Q: The target is an ATP-binding protein from Bacteroidota. What are the sequences?

A: Target: MNYSYKIPCRKEKLRDIRGFVKEVLNKHSISEIDVSTLVLAIDEVCANLIIHGHGCNPKDSIELEIKVAGDLRVEFNIIDSVDMFDISAYKEPKIEDVVRKQRKGGIGLILVKRIMDDIQIIKESKKNICRLTKKVELR

Starting minibinder: SKKKKLMKIIFEIIDELGNKKLREAAKMVKKNPDEKSWKKFRKEISKSGSDHDYLIEVLEKLKK

The two are predicted to dock like this:
């Protein structure tokens, strides 16, 4: 099942992202501890992207896609895209820079790296995707 | 409890991968969970950026 949610780059919208993640994972009977740790991890990535990547610019947006596979793999795709009609405002991929800087002692991204089984950065011509994957347990 | 399990996971990650000051602050909270040790721990978490509002919120709920 595929689920998608798009928010403007405002810090107050992070609670909507947390609610979206909780709702999707609970719908699939994922264990409460996995729900809690994944909400924490996804919030941290989105917060860093909004604040440090986009400077809380509400004209910018990010999208979170959740794929829940039948083999208990959950795939999160955090998508940072350039508007086709606003190509002159193109900026370098922000999600890759945010994730790469985790080694500077930032506890949030350390938690993300430990919680998730895999983290990939996928660069496409008009968007950048941070793909985070975790094999979860059911309740 | 489920909140105890989450706190344990967070502290284990900090013990493994946290910087020296953060690991020391976490150990002090675990040994002596008083206002001073907790304030220091929260300060060390906040030093990694202004974007840890939810992590701090979670930890405040787990504090008791």
């Amino acid at each position: 099942m595929n689920y998608s949610y798009k928010i403007p780059c405002r810090k107050e919208k992070l609670r909507d992202i947390r609610g979206f993640v909780k709702e999707v994972l609970n719908k699939h009977s994922i264990s409460e501890i996995d729900v809690s740790t994944l909400v924490l991890a996804i919030d941290e990535v989105c917060a860093n992207l909004i604040i440090h990547g986009h400077g809380c610019n509400p004209k910018d947006s990010i999208e979170l896609e959740i794929k829940v596979a039948g083999d208990l793999r959950v795939e999160f795709n955090i998508i940072d895209s350039v508007d086709m009609f606003d190509i002159s405002a193109y900026k370098e991929p922000k999600i890759e820079d945010v994730v790469r800087k985790q080694r500077k002692g930032g506890i949030g991204l350390i938690l993300v790296k430990r919680i998730m089984d895999d983290i990939q950065i996928i660069k496409e011509s008009k968007k950048n995707i941070c793909r985070l994957t975790k094999k979860v347990e059911l309740r | 409890s489920k909140k105890k399990k989450l706190m344990k996971i967070i502290f284990e990650i900090i013990d493994e991968l946290g910087n020296k000051k953060l690991r020391e602050a976490a150990k002090m909270v675990k040994k002596n969970p008083d206002e001073k040790s907790w304030k220091k721990f929260r300060k060390e978490i906040s030093k990694s950026g202004s974007d840890h509002d939810y992590l701090i919120e979670v930890l405040e709920k787990l504090k008791k």

All structures and outcomes here are computed predictions, judged at the binding interface, rather than measurements.

Q: The first step is Leu17Gly, in the binder's first helix, where the leucine lies against target Ile110 and Arg114. What happens?

A: Predicted affinity rises, and this design becomes the current lead. Gly17 only grazes Ile110. Lost contact hardly explains a gain, but removing the side chain may let the helix settle more comfortably against the target.

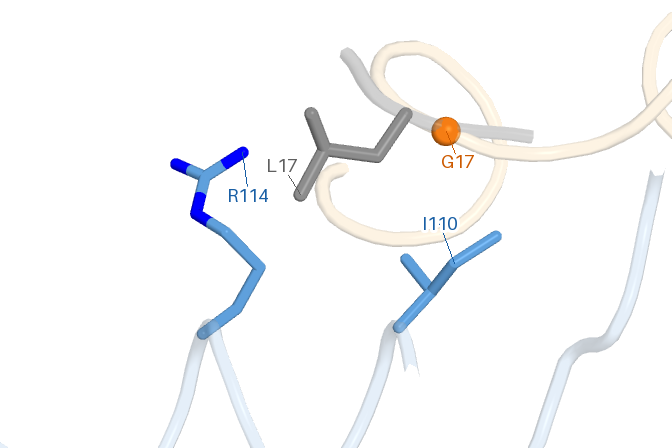
Leu17Gly beside target Ile110 and Arg114, with the old side chain gray, the new one orange and target residues blue. Each close-up shows one of several predicted models, with close polar atoms joined by dashes; the discussion ignores those that don't recur across predictions.

Q: Next comes Gly17Leu + Ser50Thr + His52Tyr. Gly17 brushes target Ile110. In a binder loop, Ser50 has no lasting contact, while His52 hydrogen-bonds to target Glu44 and rests on Ile107.

A: The modelled interface deteriorates sharply, so the current lead stays. Leu17 meets Ile110 again, and Thr50 skims target Glu44, Asn48 and His52. Tyr52 contacts Glu44, Ile107 and Gly108, hydrogen-bonding to the backbone of the last two. Restoring leucine undoes the earlier gain and probably contributes, but the three effects cannot be separated.

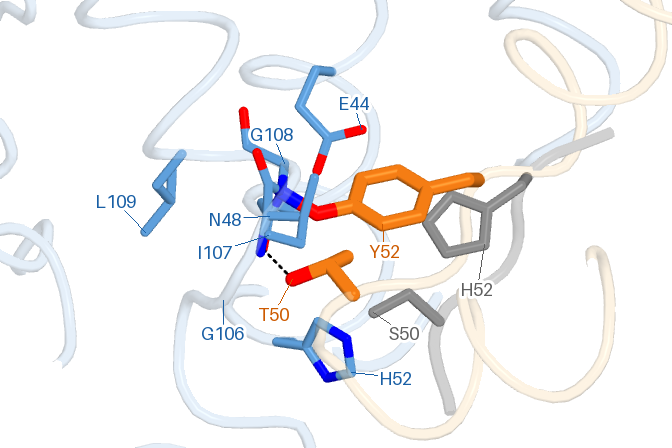
His52Tyr and Ser50Thr with target Glu44, Asn48, His52, Ile107 and Gly108.

Q: What about Leu55Met, in the binder's fourth helix? The leucine sits against target Leu40 and Leu111.

A: It is far inferior by the score and is dropped. Met55 keeps both partners and adds Ile107, while binder Ile9 loses target Thr37. The contacts do not explain so large a fall.

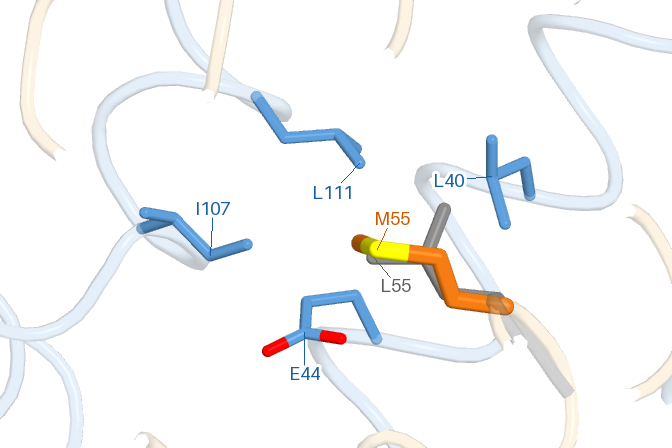
Leu55Met among target Leu40, Glu44, Ile107 and Leu111.

Q: Ile9, in the first helix, touches target Ile33 and Thr37. How does Ile9His fare?

A: The modelled interaction gets much weaker, and isoleucine stays. His9 holds on to Thr37 but loses Ile33. A flat, polar ring is probably a poor substitute for a branched hydrocarbon on this partly nonpolar surface.

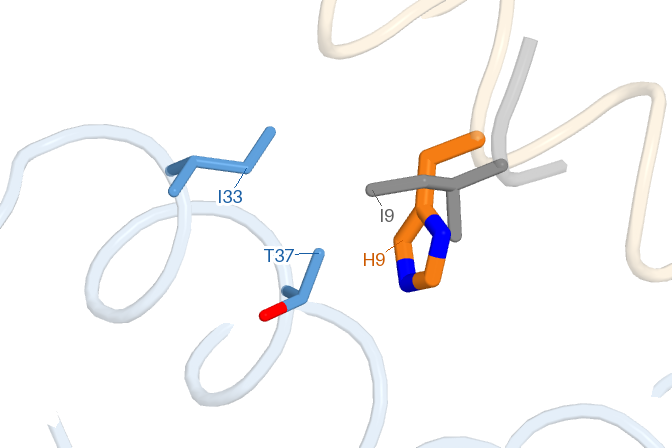
Ile9His next to target Ile33 and Thr37.

Q: One turn along, Ile13 contacts target Ile110, Leu111 and Arg114. What does Ile13Ala do?

A: It is predicted to stabilize the complex and joins Leu17Gly in the current lead. Ala13 still reaches Ile110 and Leu111. Binder Leu6 trades target Ile33 and Ser36 for Thr37, Ile9 trades Ile33 for Ile115, and Glu12 settles against Arg114. A small, helix-friendly side chain seems to let this helix reseat.

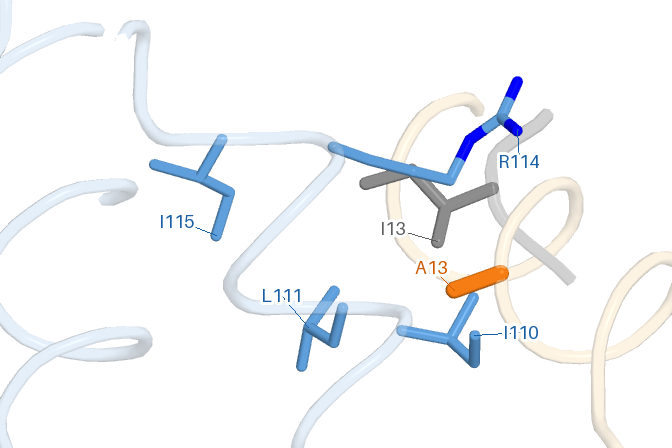
Ile13Ala facing target Ile110, Leu111, Arg114 and Ile115.

Q: In this design, the binder's loop residue His52 hydrogen-bonds to target Glu44. What follows from His52Asn?

A: Predicted affinity falls, so histidine is kept. Asn52 makes only glancing contact with Asp43 and Glu44, and binder Leu6, Ile9 and Ile10 each lose a partner. Asparagine can donate hydrogen bonds, but it may be too small to fill this site.

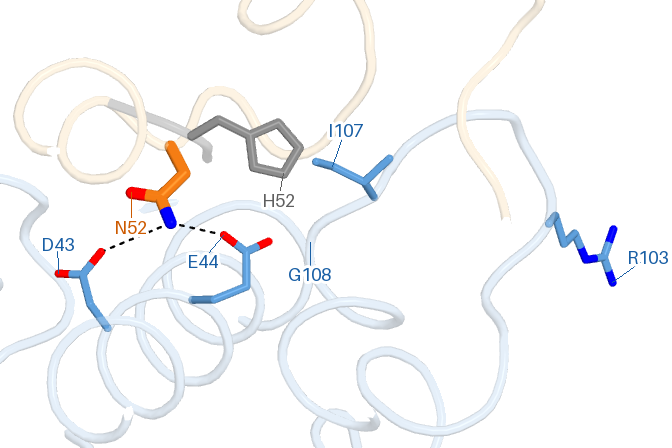
His52Asn near target Asp43, Glu44, Ile107 and Gly108.

Q: And Ile14Phe, where the first-helix isoleucine leans on target Ile107?

A: The result is inferior by the score and is set aside. Phe14 still meets Ile107, and binder Leu22 and His52 now do too. However, binder Leu6, Ile9 and Ala13 lose target Thr37, Ile115 and Ile110, respectively. The bulky ring may nudge the helix out of place.

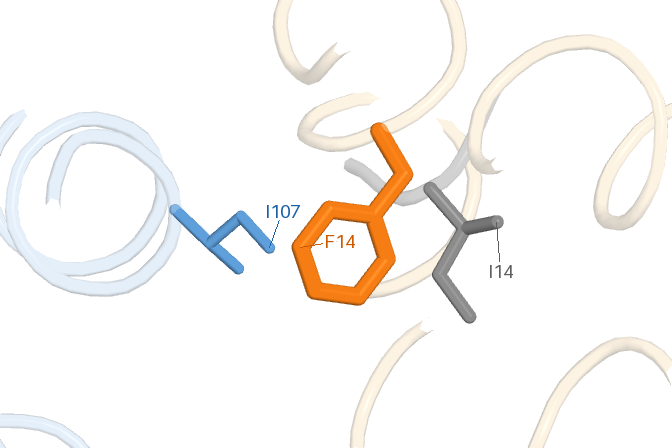
Ile14Phe against target Ile107.

Q: Leu55Met comes up again, now with Ala13 present. Here the leucine touches target Leu40 and Ile107.

A: Predicted affinity is essentially unchanged, and the current lead keeps leucine. Met55 retains Ile107 but not Leu40, while binder Leu22 and His52 replace Ile14 against Ile107. The earlier penalty is gone, suggesting that tolerance for methionine depends on how the neighboring first helix sits.

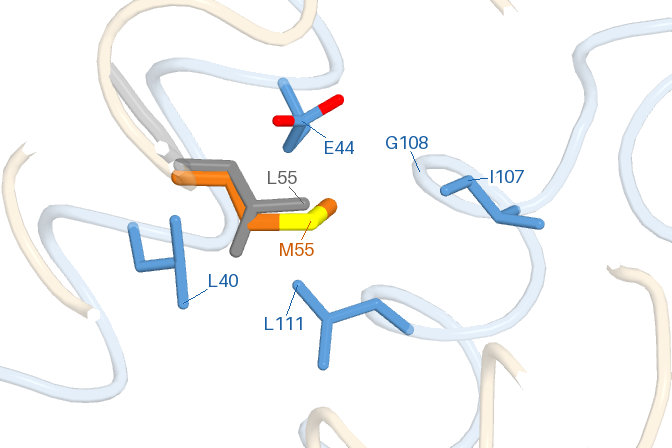
Leu55Met with target Leu40, Ile107 and Leu111.

Q: Glu12, in the first helix, lies along target Arg114 and forms a salt bridge with it. Does Glu12Asp change anything?

A: The modelled interaction holds steady, and the mutation is not adopted. Asp12 preserves both the packing and the salt bridge. Arginine's long, flexible side chain can presumably reach either acid.

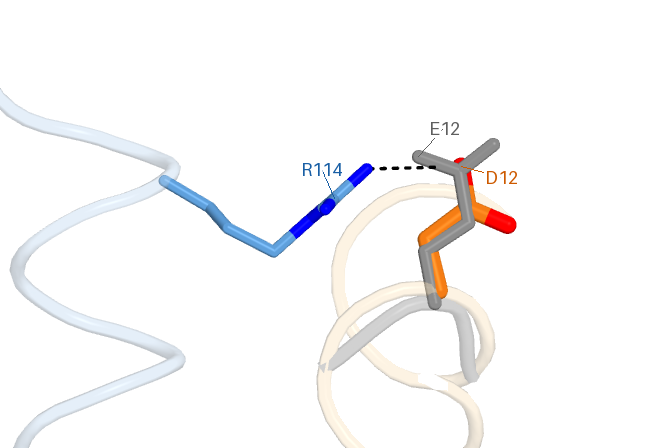
Glu12Asp beside target Arg114.

Q: The next step is Lys27Arg + Phe41Leu + Leu55Met. Lys27 and Phe41, in the binder's second and third helices, have no consistent target contact. Leu55 touches target Leu40 and Ile107.

A: The modelled interface improves, and all three enter the current lead. Arg27 and Leu41 make no lasting contact either, and Met55 keeps only Ile107. Binder Ile9 gains target Leu111, Leu22 gains Ile107, and Asp51 hydrogen-bonds to the target's His52, while binder Lys2 and Lys5 lose Glu32 and Ile33. Since Leu55Met alone was neutral, the other mutations may help indirectly through the binder's fold, but none can be credited individually.

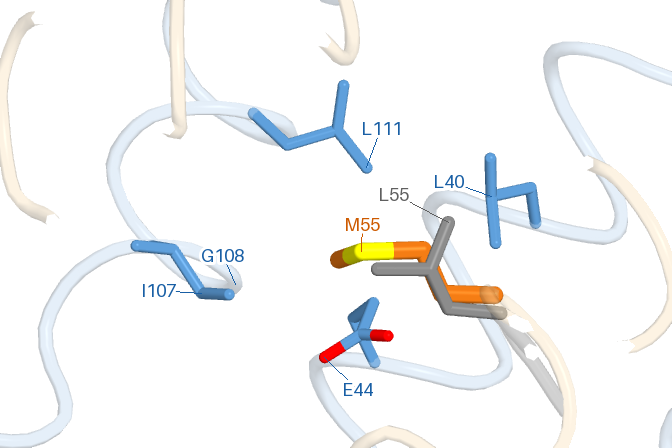
Leu55Met, one of this step's mutations, with target Leu40, Ile107 and Leu111.

Q: Binder His52 now both hydrogen-bonds to target Glu44 and rests on Ile107. What does His52Asn do in this setting?

A: It is predicted to destabilize the complex substantially and is discarded. Asn52 scarcely reaches Glu44 and loses Ile107. Binder Ile9, Leu22 and Val58 also lose contacts. Again, a short polar side chain seems unable to fill the site.

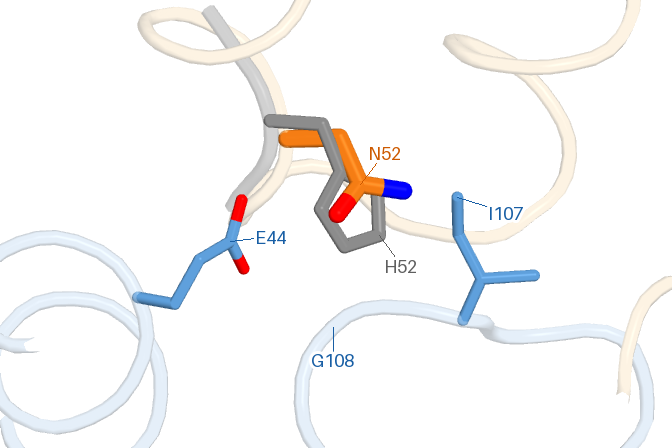
His52Asn near target Glu44, Ile107 and Gly108.

Q: What if His52Val replaces that same histidine, with its contacts to target Glu44 and Ile107?

A: The modelled interaction gets weaker, leaving the current lead in place. Val52 has no stable partner, and binder Asp51 loses its hydrogen bond to target His52. Valine is nonpolar but probably too short to reach Ile107 from this loop.

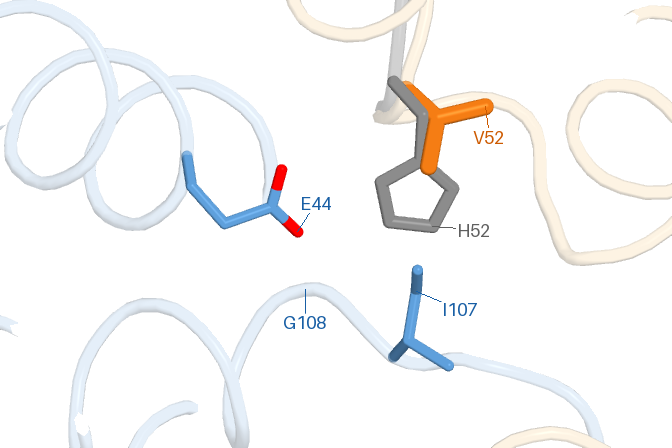
His52Val with target Glu44, Ile107 and Gly108.

Q: Tyr54, in the fourth helix, spreads across target Arg18, Val39, Leu40 and Asp43. How does Tyr54Asp turn out?

A: Predicted affinity falls steeply, so tyrosine remains. Asp54 keeps only Arg18 and puts its negative charge close to Asp43. Charge repulsion and the loss of the ring's broad packing probably both contribute. A new salt bridge from binder Lys2 to target Asp34 does not make up for them.

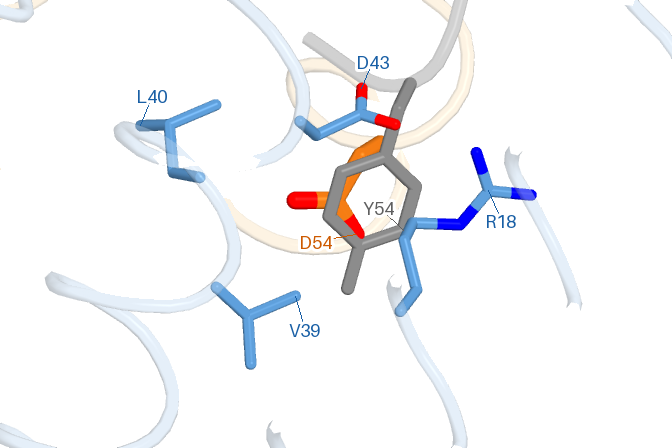
Tyr54Asp among target Arg18, Val39, Leu40 and Asp43.

Q: Consider Ala13Leu + His52Tyr + Val58Met. Ala13 touches target Ile110 and Leu111, binder His52 engages Glu44 and Ile107, and Val58, in the fourth helix, meets Leu40.

A: This design is far inferior by the score and is not kept. The binder shifts on the target. Leu13 contacts only Leu111, Tyr52 has no steady partner, and Met58 reaches Ser36, Val39 and Leu40. Binder Glu12 loses its packing on Arg114, and Glu16 loses its salt bridge there. Added bulk may displace the binder, though no single mutation can be blamed.

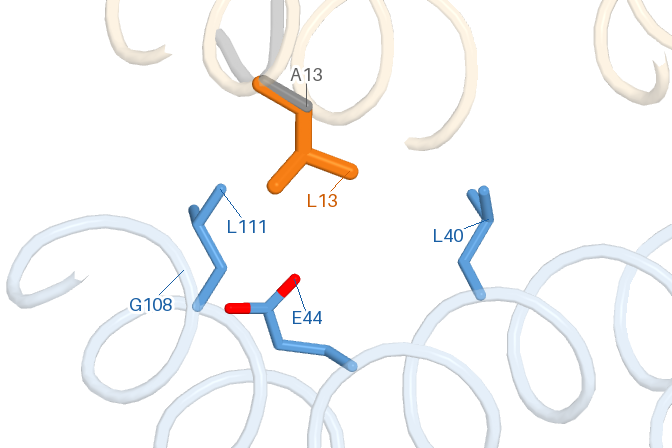
Ala13Leu near target Leu40, Glu44, Gly108 and Leu111, with the old binder laid onto the new pose.

Q: What about His52Leu alone, again replacing the histidine that contacts target Glu44 and Ile107?

A: It is level with the current lead by the score, and histidine stays. Leu52 gives up the hydrogen bond but still packs against Ile107. That bond therefore looks dispensable when a suitably sized side chain fills the site, which asparagine and valine apparently cannot do.

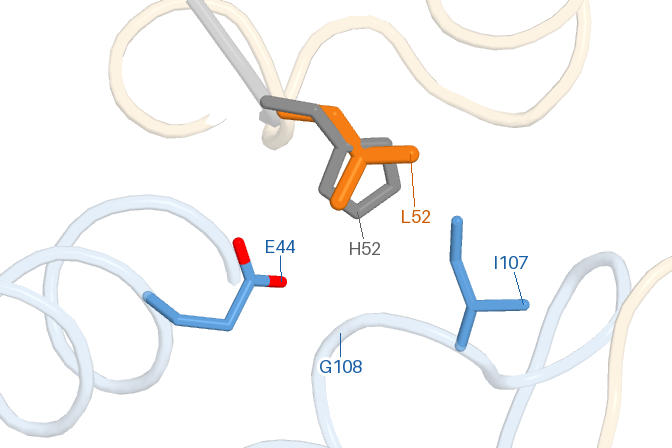
His52Leu beside target Glu44, Ile107 and Gly108.

Q: Lys2, at the start of the first helix, touches target Ile33. What is the effect of Lys2Leu?

A: Predicted affinity stays about the same, so the mutation is passed over. Leu2 contacts Glu32 as well as Ile33, while binder Asp51 and Val58 lose target His52 and Leu40. Extra nonpolar contact at this edge seems to offer little.

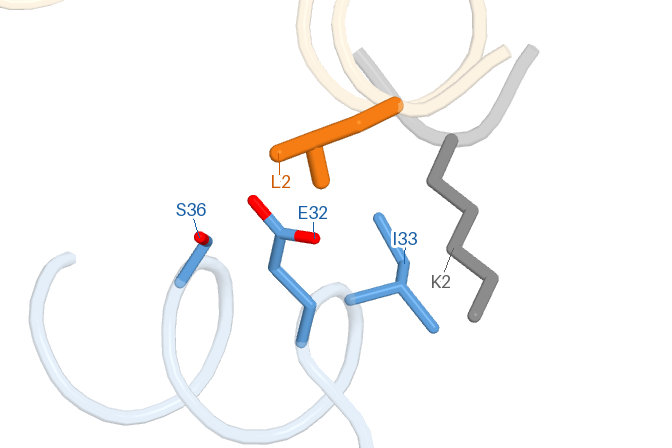
Lys2Leu near target Glu32, Ile33 and Ser36, with the old binder laid onto the new pose.

Q: And Lys2Asp, which reverses the charge of that lysine beside target Ile33?

A: The modelled interface is no better or worse to speak of, and lysine remains. Asp2 still touches Ile33, and binder Asp51 switches its hydrogen bond from target His52 to Asn48. With positive, nonpolar and negative residues performing alike, this position probably contributes little.

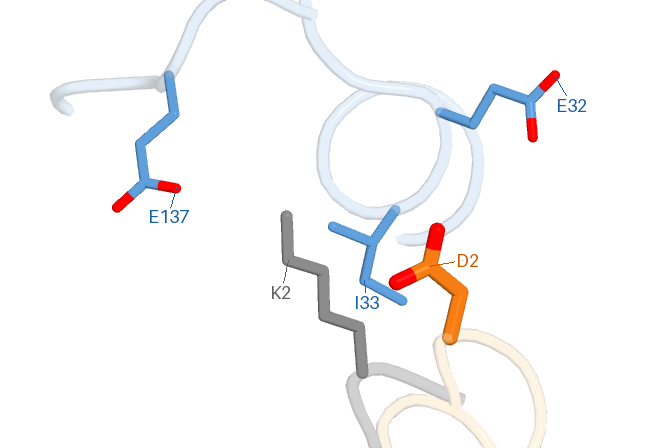
Lys2Asp with target Glu32, Ile33 and Glu137.

Q: Which design is best overall?

A: The one carrying Ile13Ala + Leu17Gly + Lys27Arg + Phe41Leu + Leu55Met. It is far superior to the start by the score, and its interface is predicted with confidence.

Its sequence: SKKKKLMKIIFEAIDEGGNKKLREAARMVKKNPDEKSWKKLRKEISKSGSDHDYMIEVLEKLKK

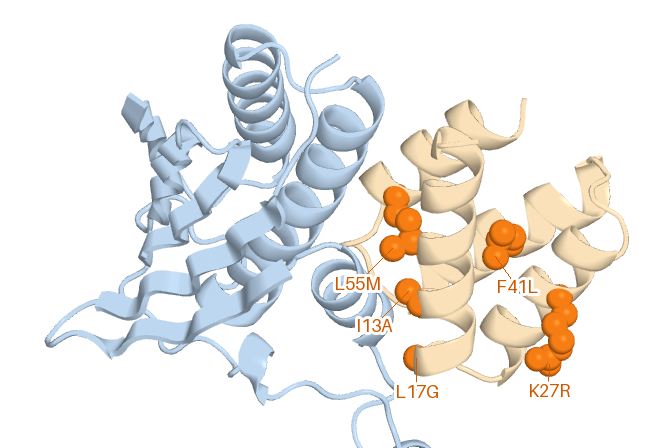
The whole final complex, with the target pale blue, the binder pale orange and side chains that differ from the start as orange spheres.

Q: What does this target want from a binder?

A: The predictions favor nonpolar coverage of target Leu40, Ile107, Ile110 and Leu111, with small residues where the binder's first helix approaches Ile110: alanine at 13 and glycine at 17. Binder Ile9, Ile10, Leu22, Met55 and Val58 supply much of the packing, though methionine at 55 suits only some backgrounds.

Binder Tyr54 provides a broad ring across target Arg18, Val39, Leu40 and Asp43. Binder position 52 does best with histidine or leucine, both able to reach Ile107. Acids at 12 and 16 pair with target Arg114, and either length serves at 12. Position 2 is permissive.

The predictions argue against histidine at 9, phenylalanine at 14, large side chains at 13 or 17, asparagine or valine at 52, and aspartate at 54 beside target Asp43. Tyrosine at 52 is also suspect, although it appears only alongside other mutations.